# Antibody edits against a SET domain-containing protein

Target, a SET domain-containing protein: MKYKPLPFYLTIKQSEVHGLGLFSLTEIPKDTTIGMTHIEIENDLIRTPLGGFINHADKSNCVKKKHNNKWFLKTNEDIKANQELTLTYDLYKP

Starting antibody Fv, numbered sequentially along each chain: VH: EVQLVESGGGLVQPGGSLRLSCAASGFTFKKAWMHWVRQAPGKGLEWVAVVDPEDGDTNYADSVKGRFTISADTSKNTAYLQMNSLRAEDTAVYYCSRNGDRNTIALAYWGQGTLVTVSS VL: DIQMTQSPSSLSASVGDRVTITCRASQDVNSWVAWYQQKPGKAPKLLIYSASKLQSGVPSRFSGSRSGTDFTLTISSLQPEDFATYYCQQAGAIEPLWTFGQGTKVEIK

Nothing here was measured in a lab: the structures are computed, and each effect is judged by prediction.

## CDR-H3 and the light-chain loops

Problem: What do heavy-chain R102G and T104L, both in CDR-H3, do to the starting design?

Solution: The mutant is predicted to bind better and becomes the working design, the baseline for further edits. R102's salt bridge with target E27 gives way to a backbone-to-backbone hydrogen bond. Position 104 shifts from E27 to target L25 and T26, making a backbone hydrogen bond with T26, while heavy-chain N103 turns from L25 to E27. Flexible glycine and nonpolar leucine may let the loop settle closer, though neither is tested alone.

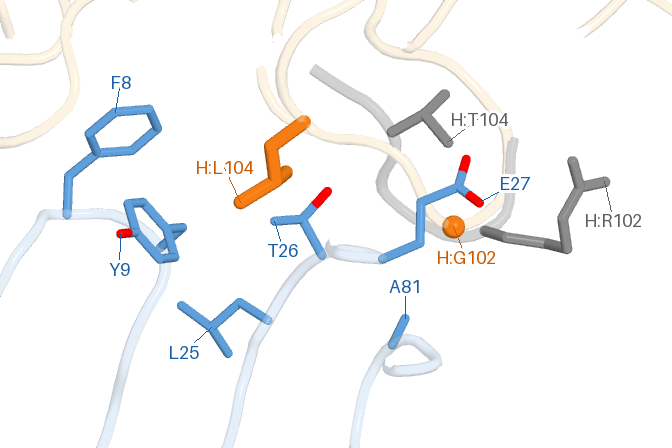
Heavy-chain R102G and T104L near target L25, T26 and E27, with old side chains gray, new ones orange and target residues blue. The close-ups each come from a single predicted structure, whose polar contacts are dashed; the description keeps to bonds found in a majority of the models.

Problem: How does heavy-chain L104P fare with light-chain N30G (CDR-L1) and I94Y (CDR-L3)?

Solution: Predicted binding is far worse, so the working design stays. The mutant cannot be placed reliably. The original residues met target L25 and T26 (L104), T32 and T33 (N30), and P7 (I94). Proline lacks a backbone NH and could disrupt bonding to T26, but any of the edits may be responsible.

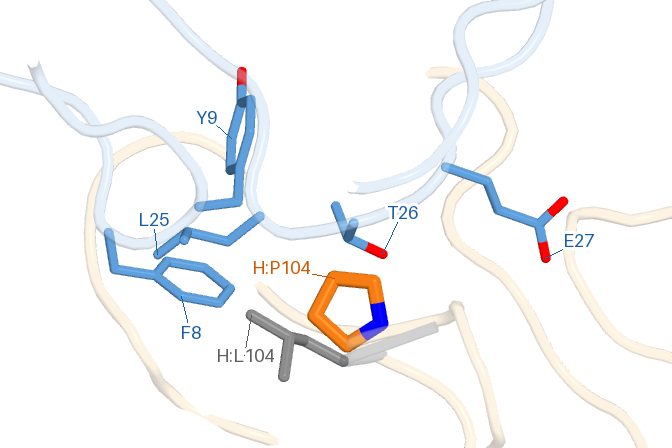
Heavy-chain L104P, laid onto the earlier design's pose, near target L25 and T26.

## CDR-H2

Problem: What follows from heavy-chain N59L?

Solution: This mutant is predicted to bind worse and is dropped. N59 rests against target M1, whereas leucine finds no lasting partner. Light-chain K53 gains a salt bridge with target D78, apparently without compensating. The smaller, polar asparagine may suit this edge better.

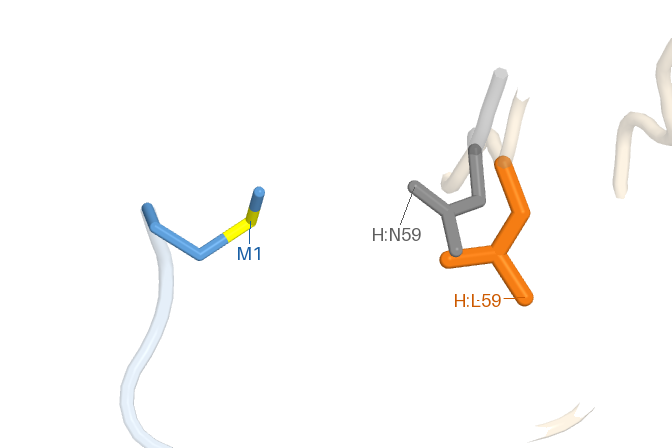
Heavy-chain N59L beside target M1.

## The loops around target F8 and T26

Problem: What is the effect of light-chain S50A (CDR-L2) with G92L and I94L (CDR-L3)?

Solution: Predicted binding is about the same, and the edits are not kept. Position 50 still grazes target P29, 92 grazes F8, and 94 lies against P7. Heavy-chain L104 gains contact with F8 while N103 loses E27, so small gains and losses may cancel.

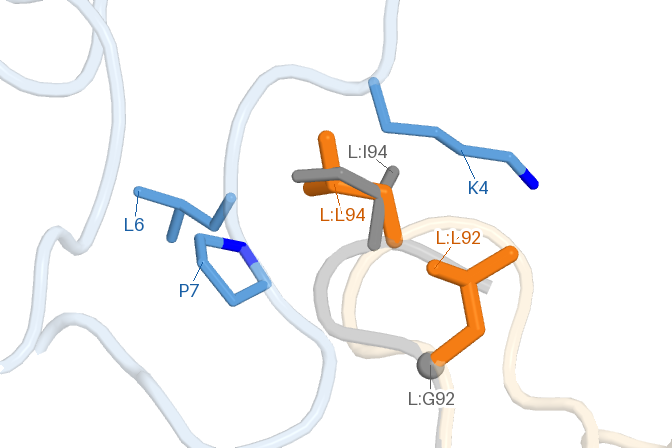
Light-chain I94L and G92L near target K4, L6 and P7.

Problem: How does heavy-chain L104Y do alongside light-chain N30D and E95D (CDR-L3)?

Solution: The mutant is predicted to bind far worse and is discarded. No dependable pose emerges. E95 only brushed target M1 and F8, so suspicion falls more on tyrosine's bulk beside L25 and T26, or aspartate's short, charged side chain beside T32.

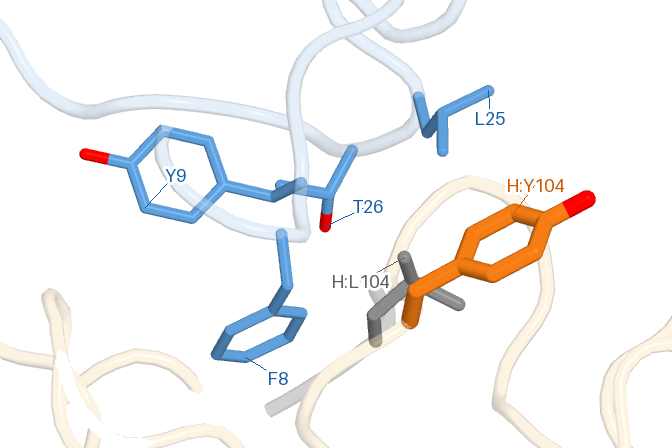
Heavy-chain L104Y near target Y9, L25 and T26.

Problem: What does heavy-chain I105M, in CDR-H3, do alone?

Solution: It is predicted to bind better and joins the working design. Isoleucine touches target F8, while methionine reaches both F8 and Y9. Light-chain W32 also regains contact with target P29. A longer, flexible nonpolar side chain plausibly fits the aromatic rings more closely.

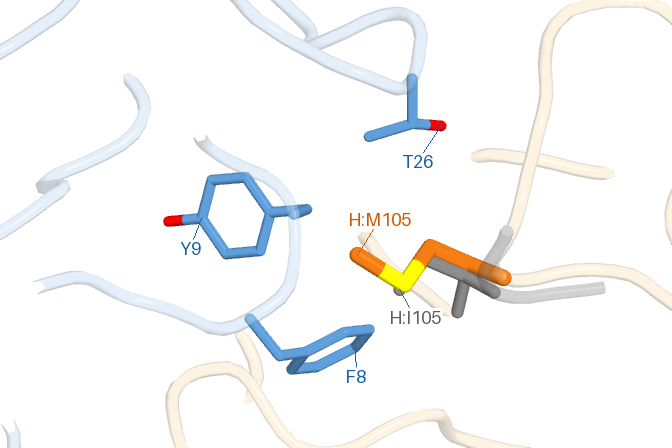
Heavy-chain I105M near target F8, Y9 and T26.

Problem: What comes of heavy-chain L104E with light-chain S50V?

Solution: Predicted binding is far worse, and both edits are dropped. The mutant has no trustworthy pose. Glutamate would put a charge where leucine covers target L25 and T26, a likely cost, although valine could also crowd target P29, which S50 only skims.

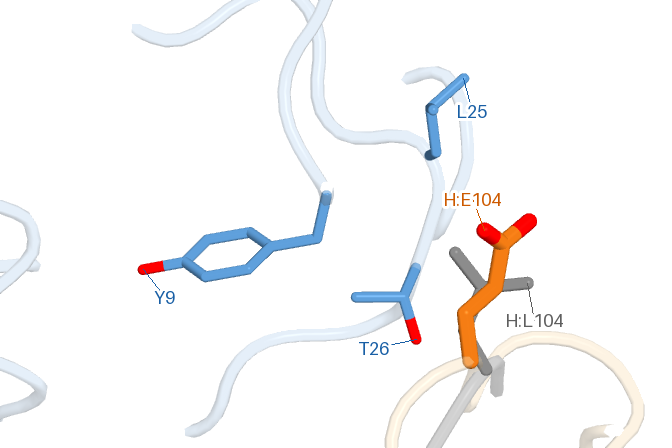
Heavy-chain L104E near target Y9, L25 and T26.

## The light-chain side of the interface

Problem: Does light-chain V33L, in CDR-L1, matter?

Solution: Predicted binding is essentially unchanged, so V33 stays. Neither residue keeps contact with the target. Light-chain S50 gains a hydrogen bond to target E27, with no evident benefit.

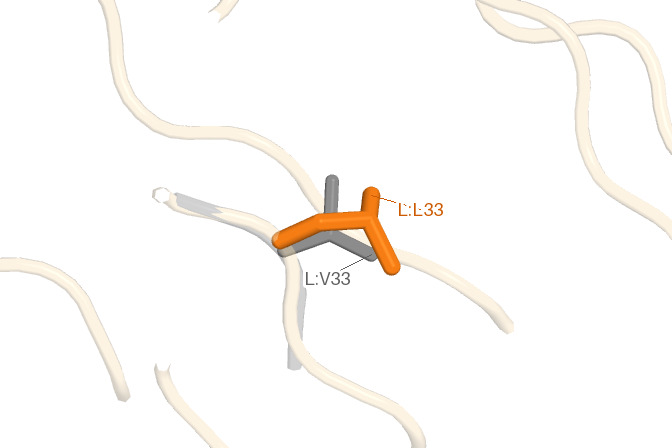
Light-chain V33L, with no target residue near enough to draw.

Problem: What about the light-chain framework edit Y49K?

Solution: The mutant is predicted to bind about as well and is not adopted. Lysine could pair with target E27, but like tyrosine it only brushes that residue.

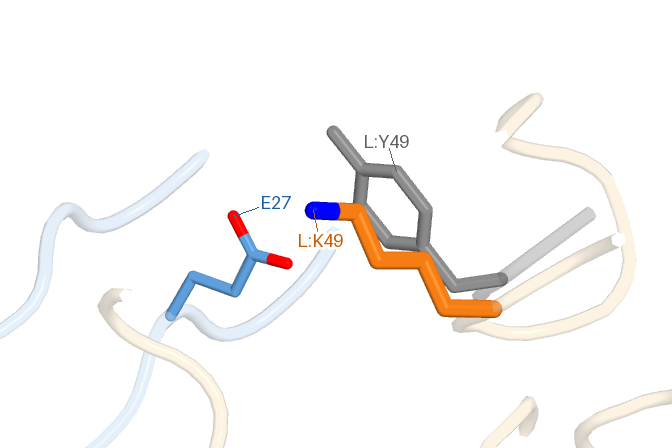
Light-chain Y49K beside target E27.

Problem: How do light-chain N30I and P96I (CDR-L3) perform together?

Solution: They are predicted to bind worse, leaving the working design as it is. Position 30 still meets target T32, and 96 still meets F8, so the contacts do not explain the loss. Asparagine's polarity or proline's rigidity may matter.

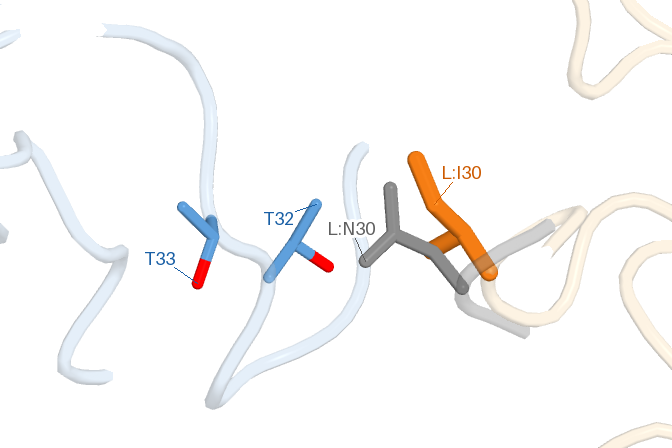
Light-chain N30I near target T32 and T33.

Problem: What happens with light-chain Y49A and I94V?

Solution: Predicted binding holds level, and neither edit is kept. Alanine gives up a faint contact with target E27, and valine skims F8 as isoleucine does. Both side chains seem to contribute little at this stage.

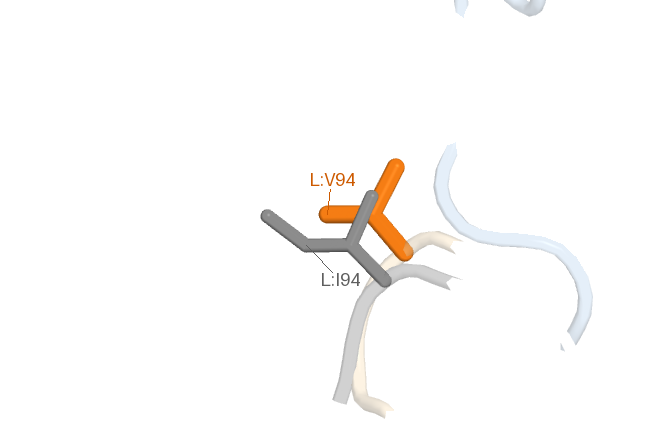
Light-chain I94V, with no target residue close enough to show.

## Heavy-chain position 104 and nearby loops

Problem: How does heavy-chain L104F fare with light-chain G92P?

Solution: This mutant is predicted to bind worse and is set aside. Phenylalanine retains the contact and backbone hydrogen bond with target T26 but loses L25. Position 92 still grazes F8. The ring may fit poorly, or proline may strain CDR-L3.

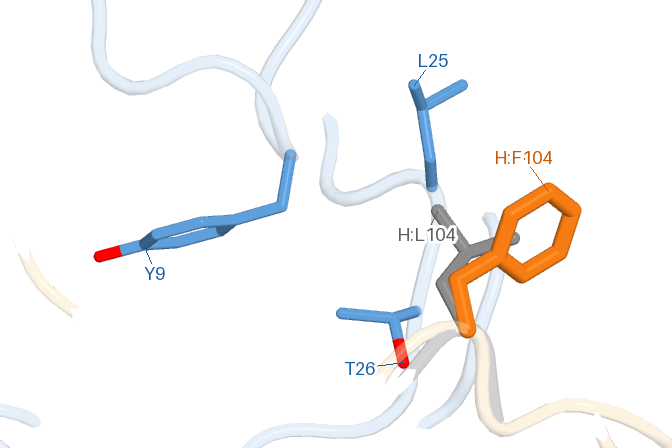
Heavy-chain L104F near target Y9, L25 and T26.

Problem: What does heavy-chain L104I do alone?

Solution: Predicted binding is about equal, so leucine stays. Isoleucine keeps target T26 and the backbone hydrogen bond, trading L25 for F8 and Y9. Losing L25 is therefore tolerable, at least when other nonpolar contacts replace it.

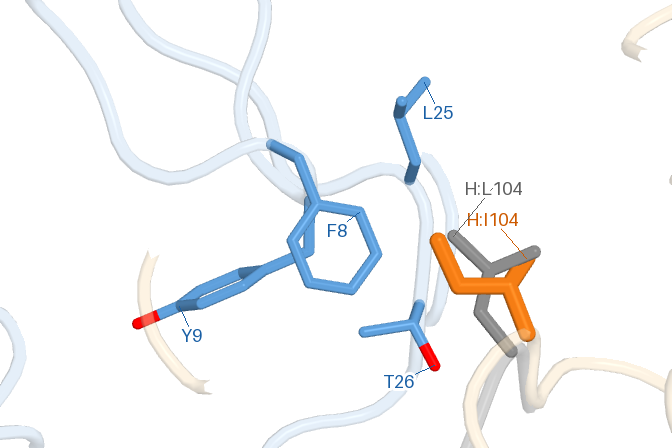
Heavy-chain L104I among target F8, Y9, L25 and T26.

Problem: What results from heavy-chain L104F with light-chain N30G and A93P (CDR-L3)?

Solution: The combination is predicted to bind worse and is not kept. Phenylalanine again loses target L25 without replacement, and glycine gives up T32. Proline makes only glancing contacts, and light-chain W32 gains a hydrogen bond to target E27's backbone. The lost packing may outweigh that bond, but no edit is isolated.

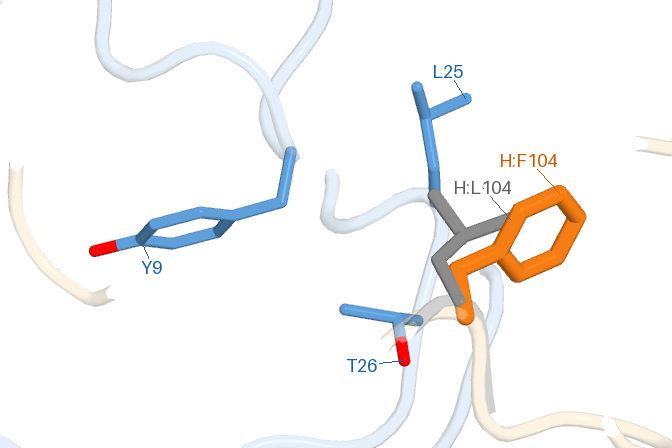
Heavy-chain L104F beside target Y9, L25 and T26.

## CDR-L1 and its partners

Problem: What do light-chain V29I, N30E and A93S do together?

Solution: The mutant is predicted to bind better and becomes the working design. N30 touches only target T32 at this stage, whereas glutamate lies along T32 and T33 and hydrogen-bonds to T33's backbone. Position 29 remains out of contact, S93 skims F8, and light-chain I94 gains target K4. Glutamate's reach is a plausible cause, though the credit belongs to the set.

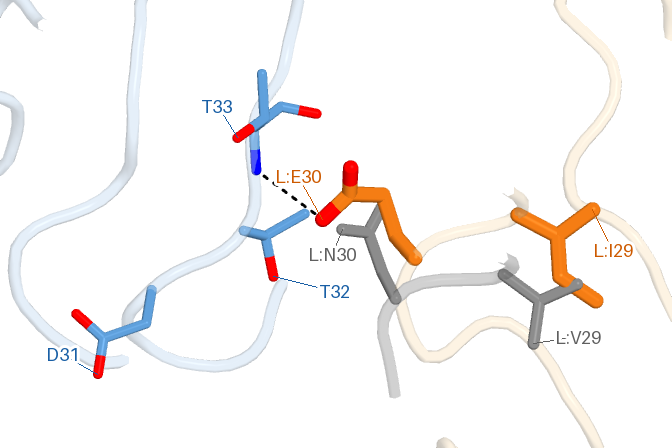
Light-chain N30E and V29I near target D31, T32 and T33.

Problem: How does heavy-chain G102D fare with light-chain E30Y and P96A?

Solution: Predicted binding is worse, so the working design stands. Tyrosine still covers target T32 and T33 but loses the hydrogen bond. Aspartate keeps the backbone bond with target E27 while bringing like charges close. Alanine still meets F8, and light-chain I94 loses K4. Any of these changes could outweigh the packing gained elsewhere, including heavy-chain L104 against target Y9.

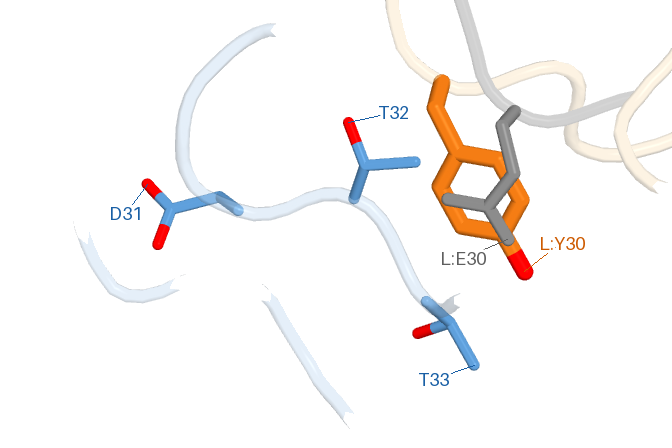
Light-chain E30Y near target D31, T32 and T33.

## The whole interface

The best design carries heavy-chain R102G, T104L and I105M and light-chain V29I, N30E and A93S. It is predicted to bind far better than the start, with a confidently modelled interface.

Final sequence: VH: EVQLVESGGGLVQPGGSLRLSCAASGFTFKKAWMHWVRQAPGKGLEWVAVVDPEDGDTNYADSVKGRFTISADTSKNTAYLQMNSLRAEDTAVYYCSRNGDGNLMALAYWGQGTLVTVSS VL: DIQMTQSPSSLSASVGDRVTITCRASQDIESWVAWYQQKPGKAPKLLIYSASKLQSGVPSRFSGSRSGTDFTLTISSLQPEDFATYYCQQAGSIEPLWTFGQGTKVEIK

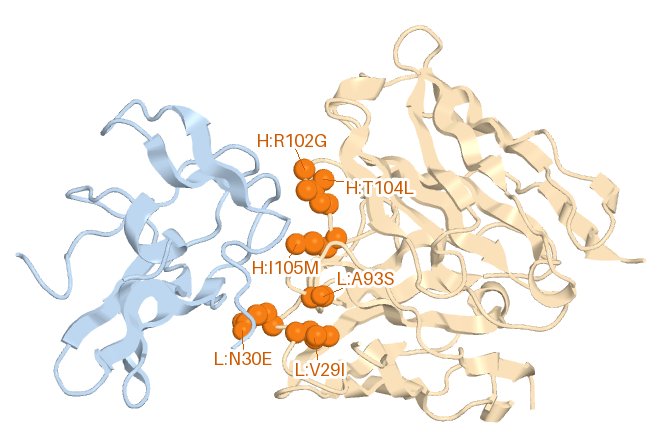
The final complex, with the target pale blue, the binder pale orange and side chains that differ from the start as orange spheres.

The predictions favor aromatic and nonpolar cover for target F8, supplied by heavy-chain W33 and M105 and light-chain P96 and W98. Methionine at 105 extends that cover to Y9. Light-chain W32 meets target Y9, I28 and P29, while I94 lies along K4, L6 and P7 and pairs backbones with F8.

Along target L25 to E27, they favor backbone hydrogen bonds from heavy-chain G102 and a medium-sized aliphatic residue at 104, leucine or isoleucine. Light-chain K53 supplies a salt bridge to E27. At target T32 and T33, they favor a polar residue at light-chain 30 that reaches the backbone, as glutamate does.

They argue against leucine at heavy-chain 59. Proline, glutamate or aromatics at heavy-chain 104, glycine, aspartate, isoleucine or tyrosine at light-chain 30, and replacements for light-chain P96 also look best avoided, though each appears only alongside other edits.